The target is 5-carboxymethyl-2-hydroxymuconate isomerase from Pseudomonadota.

Target sequence: MPHLNLEYSDNLPALNVDVLLLRLNHALVGSGQFADEADIKSRAQAFQHYRVGIAPGERAFVHVRLAILGGRSVEVKQQLSNSLLEVLREATTEHTGVDLQLCVEVLDIEREPYAKLRLPG

Starting antibody Fv, numbered sequentially along each chain: VH: QVQLVQSGAEVKKPGSSVKVSCKASGGSISDYMIHWVRQAPGQGLEWMGGIFLFIDKTDYNQRFKGRVTITADESTSTAYMELSSLRSEDTAVYYCARQKSKVSLKGAFDYWGQGTLVTVSS VL: DIVMTQTPLSLSVTPGQPASISCRSSQSVQKNPHFQFLHWYLQKPGQSPQLLIYFNKYRASGVPDRFSGSGSGTDFTLKISRVEAEDVGVYYCMQSIQLPFTFGQGTKLEIK

A model of the two together, with the target as the first chain:
């Protein structure tokens, strides 16, 4: 049920996307909110064409969107977003001289229309 | 503060093997890629390979034709480099180095061990 | 393998004067126009290498602002705006765009 989307500007060479996705998934497992670690599905996209604001200068963004089944409290969602934000902060501490914005949003998936089927191989 | 402390100097005969250790303090060895670099006397630096336990990845410089084996033990926070079938040309100082980023596979090396002299002579 | 070629191989500088060290790669070391997978190290006499500049533009912790990197693609320059006595040693460039990682042959900097 958890779906994580990682979107970022393509000017952050310290971001190996596969390593970062694994660290984000570890944070979700560590939250205790998801009974089966295999349910966590994360994906990423780098943007070759991007803009942050209108001013000149080197700017960057890293944005995580986490979609989870509805029914969790605001406090739980905030704990999730704070944990993921800390992962992003640690992953990007070495980018000095770049104006970098790190964002995490948590969205509800509507329960009734959500469909899932697992086909074990 | 992170420190990388390597095992002491070794003298080896041609055809034998050497295993150099690199103990990390101040952090988990599994969180960073650990690289091995050698420097023959009066020569430059040569990358040998690296290990990143977090993703269970090991990379080698193919110039060593499978003579190098890189391993690590998370419980002791120690990385190892073993070089087999030693030749006189393998006489060098061997360094371990930590990659700067927890998430990059293509980054710079920010902490270096003190180096281990391996001398290969008959 | 990407061959890294440094020039000059040896450099004598009067203290307080600028210095420049060139590094040329046999293939591009950039993934995109924003970042160069090119790093600079200093090995002081009798010491391990130490990181100076990473990704051609970021100074490592504790590195003075008189050190800077410039260039892109295949041609890079390490600049020292005012050479000081503690800058003596061998400077190496390294590419990390592809395996195996490779170093330049080194540039020895001495004080006149």

All structures and changes in binding described here are computed predictions, unconfirmed by measurement.

## Step 1

Problem: What happens when VH K102E in CDR-H3 is combined with VL Y58N in CDR-L2?

Solution: The pair is predicted to diminish binding sharply, so the starting design remains the baseline. There, VH Lys102 forms a salt bridge with target Glu90, lies against target Arg23 and hydrogen-bonds to it through its backbone. VL Tyr58 rests on target His95. The variant cannot be placed reliably, though repulsion between the new glutamate and target Glu90 is a plausible cause.

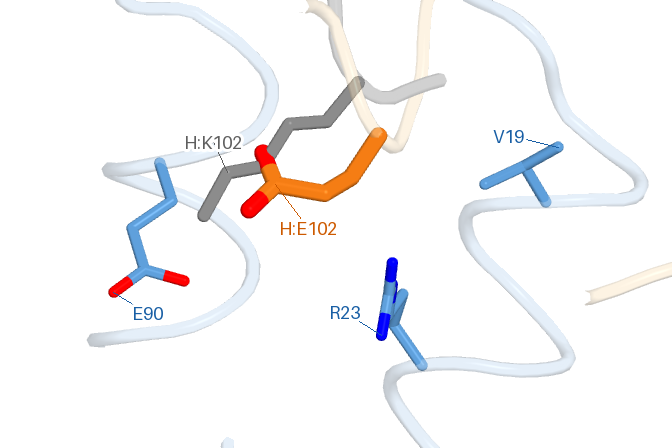
VH K102E, with the old side chain gray, the new one orange and target Val19, Arg23 and Glu90 blue. Each close-up shows one of several predicted models, with close polar atoms joined by dashes; the text follows the consensus of the predictions, so the two can differ.

## Step 2

Problem: How does VH F52E in CDR-H2 fare alongside VH K102Q?

Solution: These substitutions are expected to reduce affinity greatly and are discarded. No dependable complex emerges. VH Phe52 normally covers target Val19, a nonpolar neighbor that probably suits glutamate poorly, while neutral glutamine cannot keep the salt bridge to target Glu90. Either change could be responsible.

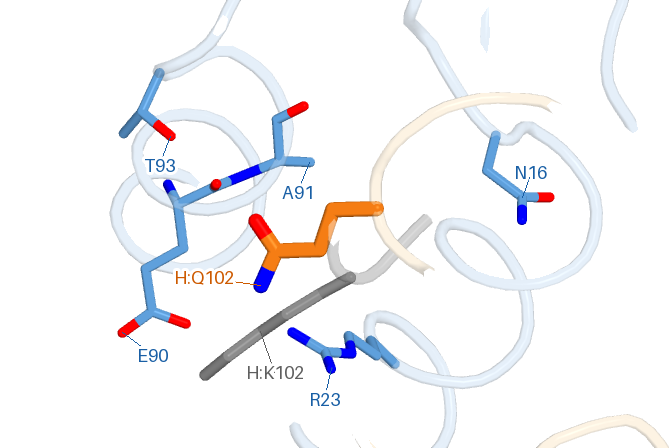
VH K102Q near target Arg23, Glu90 and Ala91.

## Step 3

Problem: What does VH K102E do alone?

Solution: It is predicted to be severely damaging, and the baseline stands. Again the binding arrangement is uncertain. Reversing the charge that faces target Glu90 probably turns attraction into repulsion. This could account for step 1, leaving the effect of VL Y58N unknown.

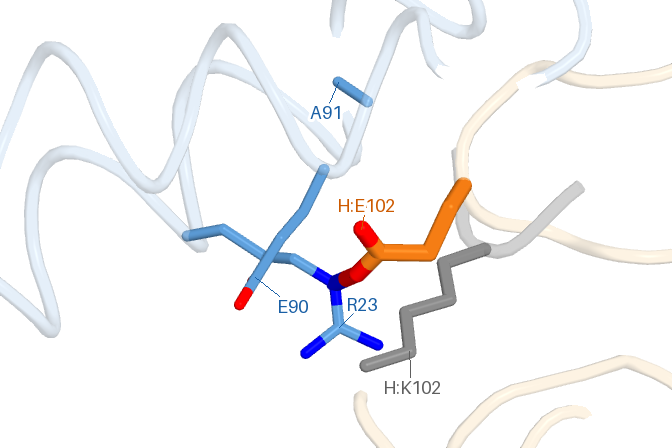
VH K102E beside target Arg23, Glu90 and Ala91.

## Step 4

Problem: What follows from VH F52D together with VL H34L in CDR-L1?

Solution: The combination is predicted to be very harmful and is dropped. In the baseline, VH Phe52 meets target Val19 and VL His34 meets target Asn11, but the variant has no trustworthy placement. As in step 2, an acid beside a nonpolar surface may be costly, although neither step isolates it.

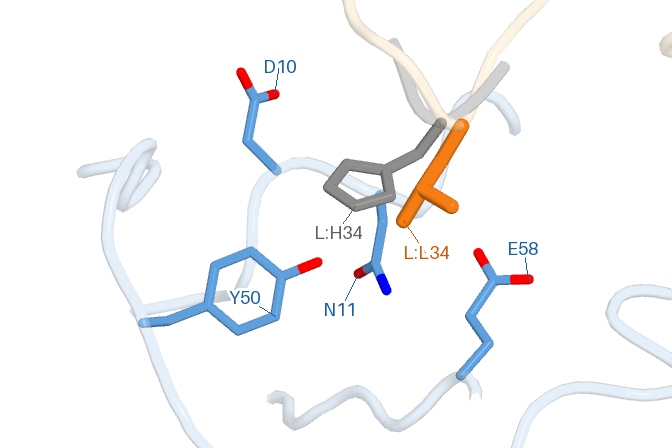
VL H34L laid onto the earlier design's pose, near target Asp10, Asn11, Tyr50 and Glu58.

## Step 5

Problem: What is the effect of VL N32Q in CDR-L1 with VL Y58R?

Solution: Together they are predicted to boost binding, and both enter the baseline. VL Tyr58 lay against target His95, whereas VL Arg58 contacts and hydrogen-bonds to target Thr96, a polar partner suited to its long, hydrogen-donating side chain. VL position 32 merely trades a glancing contact with target Asp10 for one with Pro13.

Elsewhere, VL Phe55 gains contact with target Glu94 as VH Lys100 loses it, and the backbone bond between VH Val103 and target Asn16 disappears.

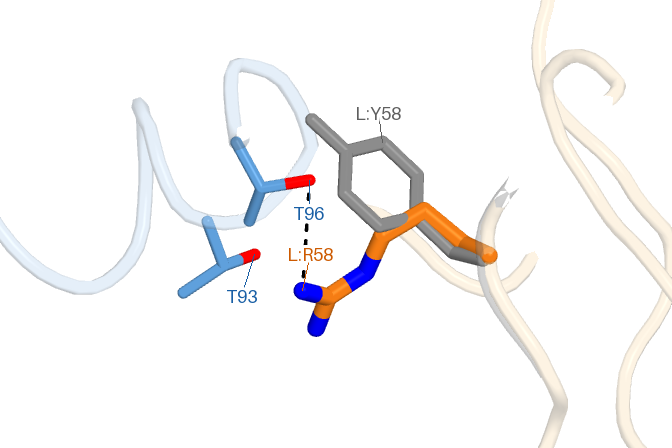
VL Y58R near target Thr93 and Thr96, with the old binder laid onto the new pose.

## Step 6

Problem: How does VH L105Y in CDR-H3 affect the design?

Solution: Tyrosine is expected to reduce affinity, so leucine stays. Both side chains lie against target Asn16, and the contacts do not explain the difference.

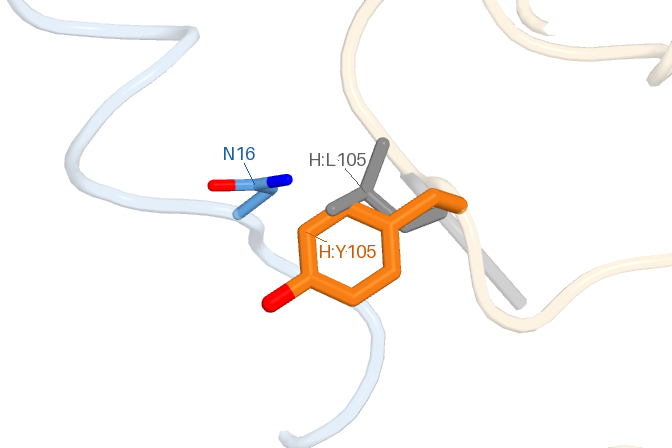
VH L105Y beside target Asn16.

## Step 7

Problem: What comes of pairing VH K102P with VL H34R?

Solution: This pair is predicted to be harmful and is not kept. VH Pro102 retains the backbone hydrogen bond to target Arg23, but gives up lysine's packing there and its salt bridge to target Glu90. VL position 34 has no stable target contact before or after. The missing lysine is therefore the likelier cause, though the substitutions are not tested separately.

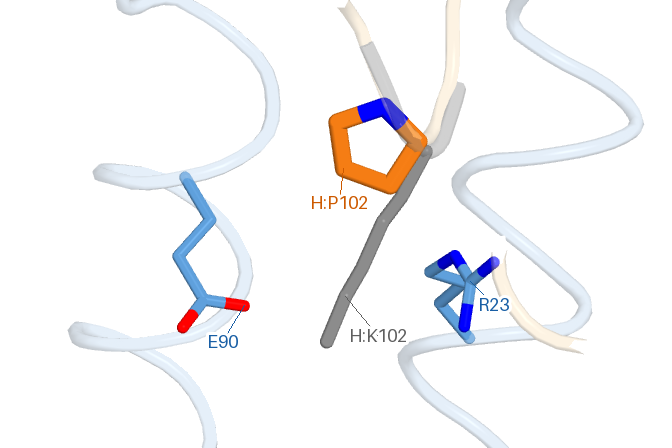
VH K102P with target Arg23 and Glu90.

## Step 8

Problem: What happens with VH D110F in CDR-H3 and VL Y54H in the framework?

Solution: The two are expected to enhance affinity and join the baseline. VH Asp110 had no lasting target contact, but phenylalanine rests against target Glu94. VL Tyr54 only grazed that glutamate, while histidine hydrogen-bonds to target Thr96.

VH Lys100 also gains backbone hydrogen bonds to target Thr93 and Glu94, although VH Ser104 loses its bond to target Ala14 and VL Phe35 leaves target Ala14 and His95. A closer fit to the target's Thr93 to Thr96 loop, with one less acid nearby, may explain the joint gain.

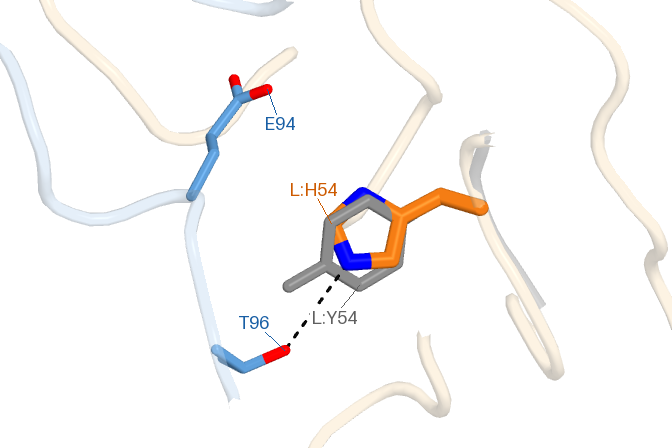
VL Y54H near target Glu94 and Thr96, with the old binder laid onto the new pose.

## Step 9

Problem: How does the design respond to VH S101V in CDR-H3?

Solution: Valine is predicted to diminish binding, and serine is retained. VH Ser101 hydrogen-bonds to the backbone of target Ala91 and, through its own backbone, to target Glu94. Valine touches both, plus target Thr93, but makes neither bond. Neighboring VH Lys100 loses its backbone bonds too, and a new bond from VL His54 to target Glu94 apparently cannot compensate.

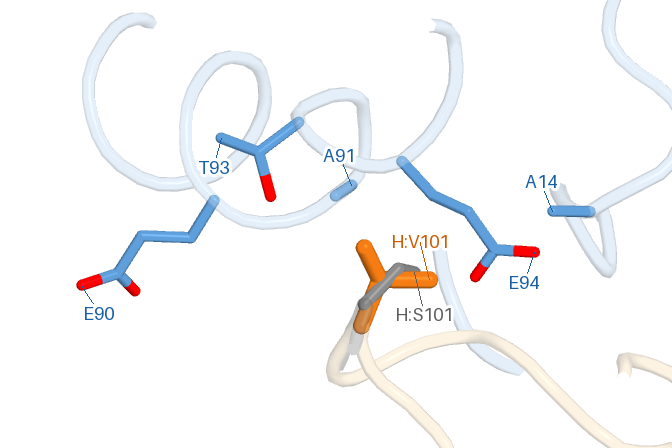
VH S101V among target Ala91, Thr93 and Glu94.

## Step 10

Problem: What does VH V103L, in the middle of CDR-H3, do?

Solution: It is predicted to be highly damaging, leaving the baseline unchanged. VH Val103 nestles among target Leu15, Val19, Leu20 and Ala91, and in this baseline again shares a backbone hydrogen bond with target Asn16. Leucine yields no reliable complex. Although also hydrophobic, it is longer and branches differently, which may prevent it from fitting this pocket.

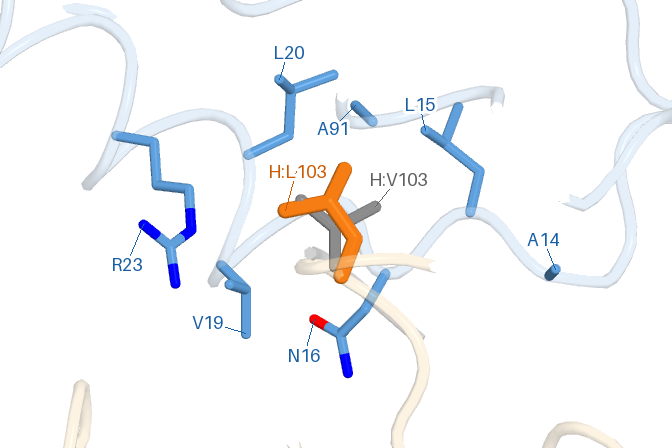
VH V103L among target Leu15, Asn16, Val19, Leu20 and Ala91.

## Step 11

Problem: What results from VH V103W with VH G107I, both in CDR-H3?

Solution: They are expected to reduce affinity steeply, and neither is adopted. The binder shifts. Tryptophan keeps target Leu20 and Ala91 and reaches Arg23, Val87 and Glu90, but loses valine's contacts with target Leu15, Asn16 and Val19. VH Gly107 brushed target Glu94, whereas isoleucine finds no steady partner. VH Asp31 also loses its backbone bond to target Arg23. Crowding in the pocket would fit step 10, though isoleucine may contribute.

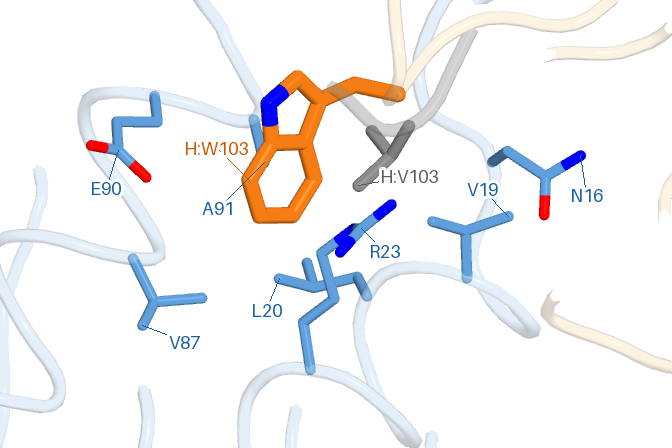
VH V103W with target Leu20, Arg23, Val87, Glu90 and Ala91.

## Step 12

Problem: How does VH A108K in CDR-H3 fare?

Solution: The substitution is predicted to be harmful and is set aside. Alanine scarcely reaches target Glu94, while lysine lies against it and forms a salt bridge. However, VH Lys100 loses packing on target Thr93, VH Val103 its bond to target Asn16, and VH Leu105 its contact with target Val19. Accommodating lysine seems to cost the loop more than the charge pair returns.

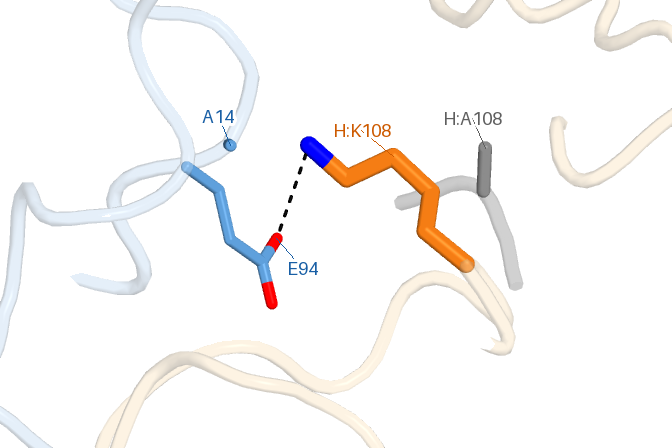
VH A108K near target Ala14 and Glu94.

## Step 13

Problem: What happens when VL Q32N restores the starting residue?

Solution: The reversal is predicted to be harmless, with no clear change, and the baseline keeps glutamine. VL Gln32 has no persistent target contact here. Asparagine skims target Asp10, while VL Pro33 loses its contact with that residue. This suggests that VL Y58R supplied the gain in step 5, although the surrounding design has since changed.

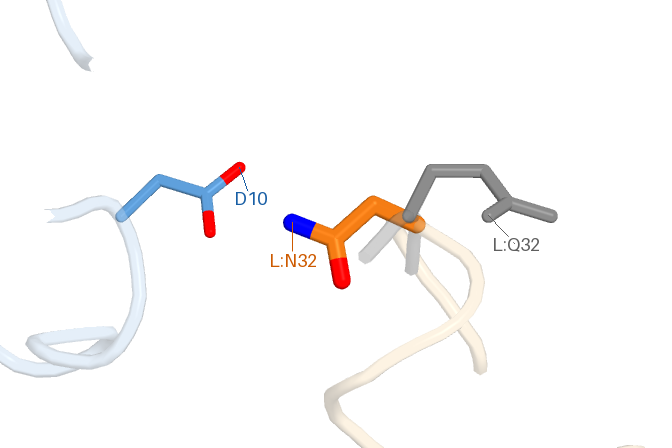
VL Q32N beside target Asp10.

## Step 14

Problem: What is the effect of VH Q99N at the base of CDR-H3?

Solution: Asparagine is predicted to be advantageous and becomes part of the baseline. It keeps the amide on a shorter side chain. Both residues make only marginal contact with target Glu94, so the contacts leave the gain unexplained.

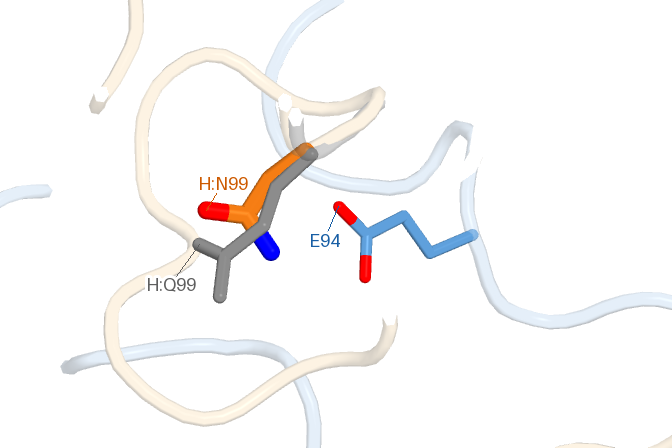
VH Q99N near target Glu94.

## Step 15

Problem: What do VH K100R and VH F110R do together in CDR-H3?

Solution: They are predicted to diminish binding greatly and are rejected. Like lysine, VH Arg100 contacts and hydrogen-bonds to target Thr93 and Glu94. VH Arg110, however, loses phenylalanine's packing on that glutamate. The backbone bond from VH Lys102 to target Glu90 also goes, as does the bond from VL His54 to target Thr96. Losing the aromatic ring may matter most, but neither substitution is isolated.

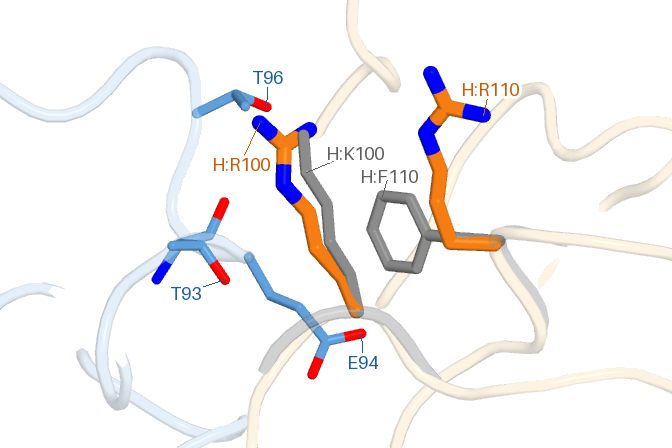
VH K100R and VH F110R with target Thr93, Glu94 and Thr96.

## The resulting design

The best design is the baseline from step 14, which is predicted to bind far better than the start. It carries VH Q99N and D110F, with VL N32Q, Y54H and Y58R.

Final sequence: VH: QVQLVQSGAEVKKPGSSVKVSCKASGGSISDYMIHWVRQAPGQGLEWMGGIFLFIDKTDYNQRFKGRVTITADESTSTAYMELSSLRSEDTAVYYCARNKSKVSLKGAFFYWGQGTLVTVSS VL: DIVMTQTPLSLSVTPGQPASISCRSSQSVQKQPHFQFLHWYLQKPGQSPQLLIHFNKRRASGVPDRFSGSGSGTDFTLKISRVEAEDVGVYYCMQSIQLPFTFGQGTKLEIK

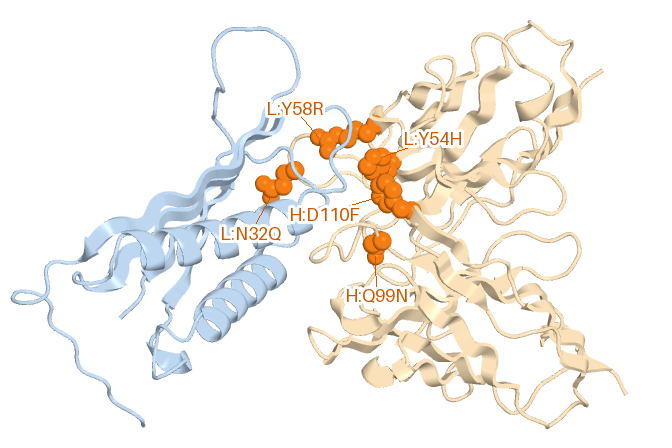
The whole final complex, with the target pale blue, the binder pale orange and side chains that differ from the start as orange spheres.

Against the target's helices, the predictions favor a compact valine at VH 103 in the hydrophobic pocket and a positively charged lysine at VH 102 facing target Glu90. Nonpolar VH Phe52, Phe54 and Ile55 cover target Val19, while acidic VH Asp31 pairs with target Arg23.

Along the target's Thr93 to Thr96 loop, they favor the backbone bonds of VH Lys100, a small polar serine at VH 101, and aromatic VH Phe110 together with VL His54. Arginine appears to suit VL 58, where in the final model it forms a salt bridge with target Glu58 and bonds to the backbone of target Asn11. VH Asn99 and Leu105 are preferred for unclear reasons.

The predictions argue against replacing VH Lys102, enlarging VH Ser101, Val103, Leu105 or Ala108 and, on the evidence of paired substitutions only, placing an acid at VH 52 or arginines at VH 100 and 110.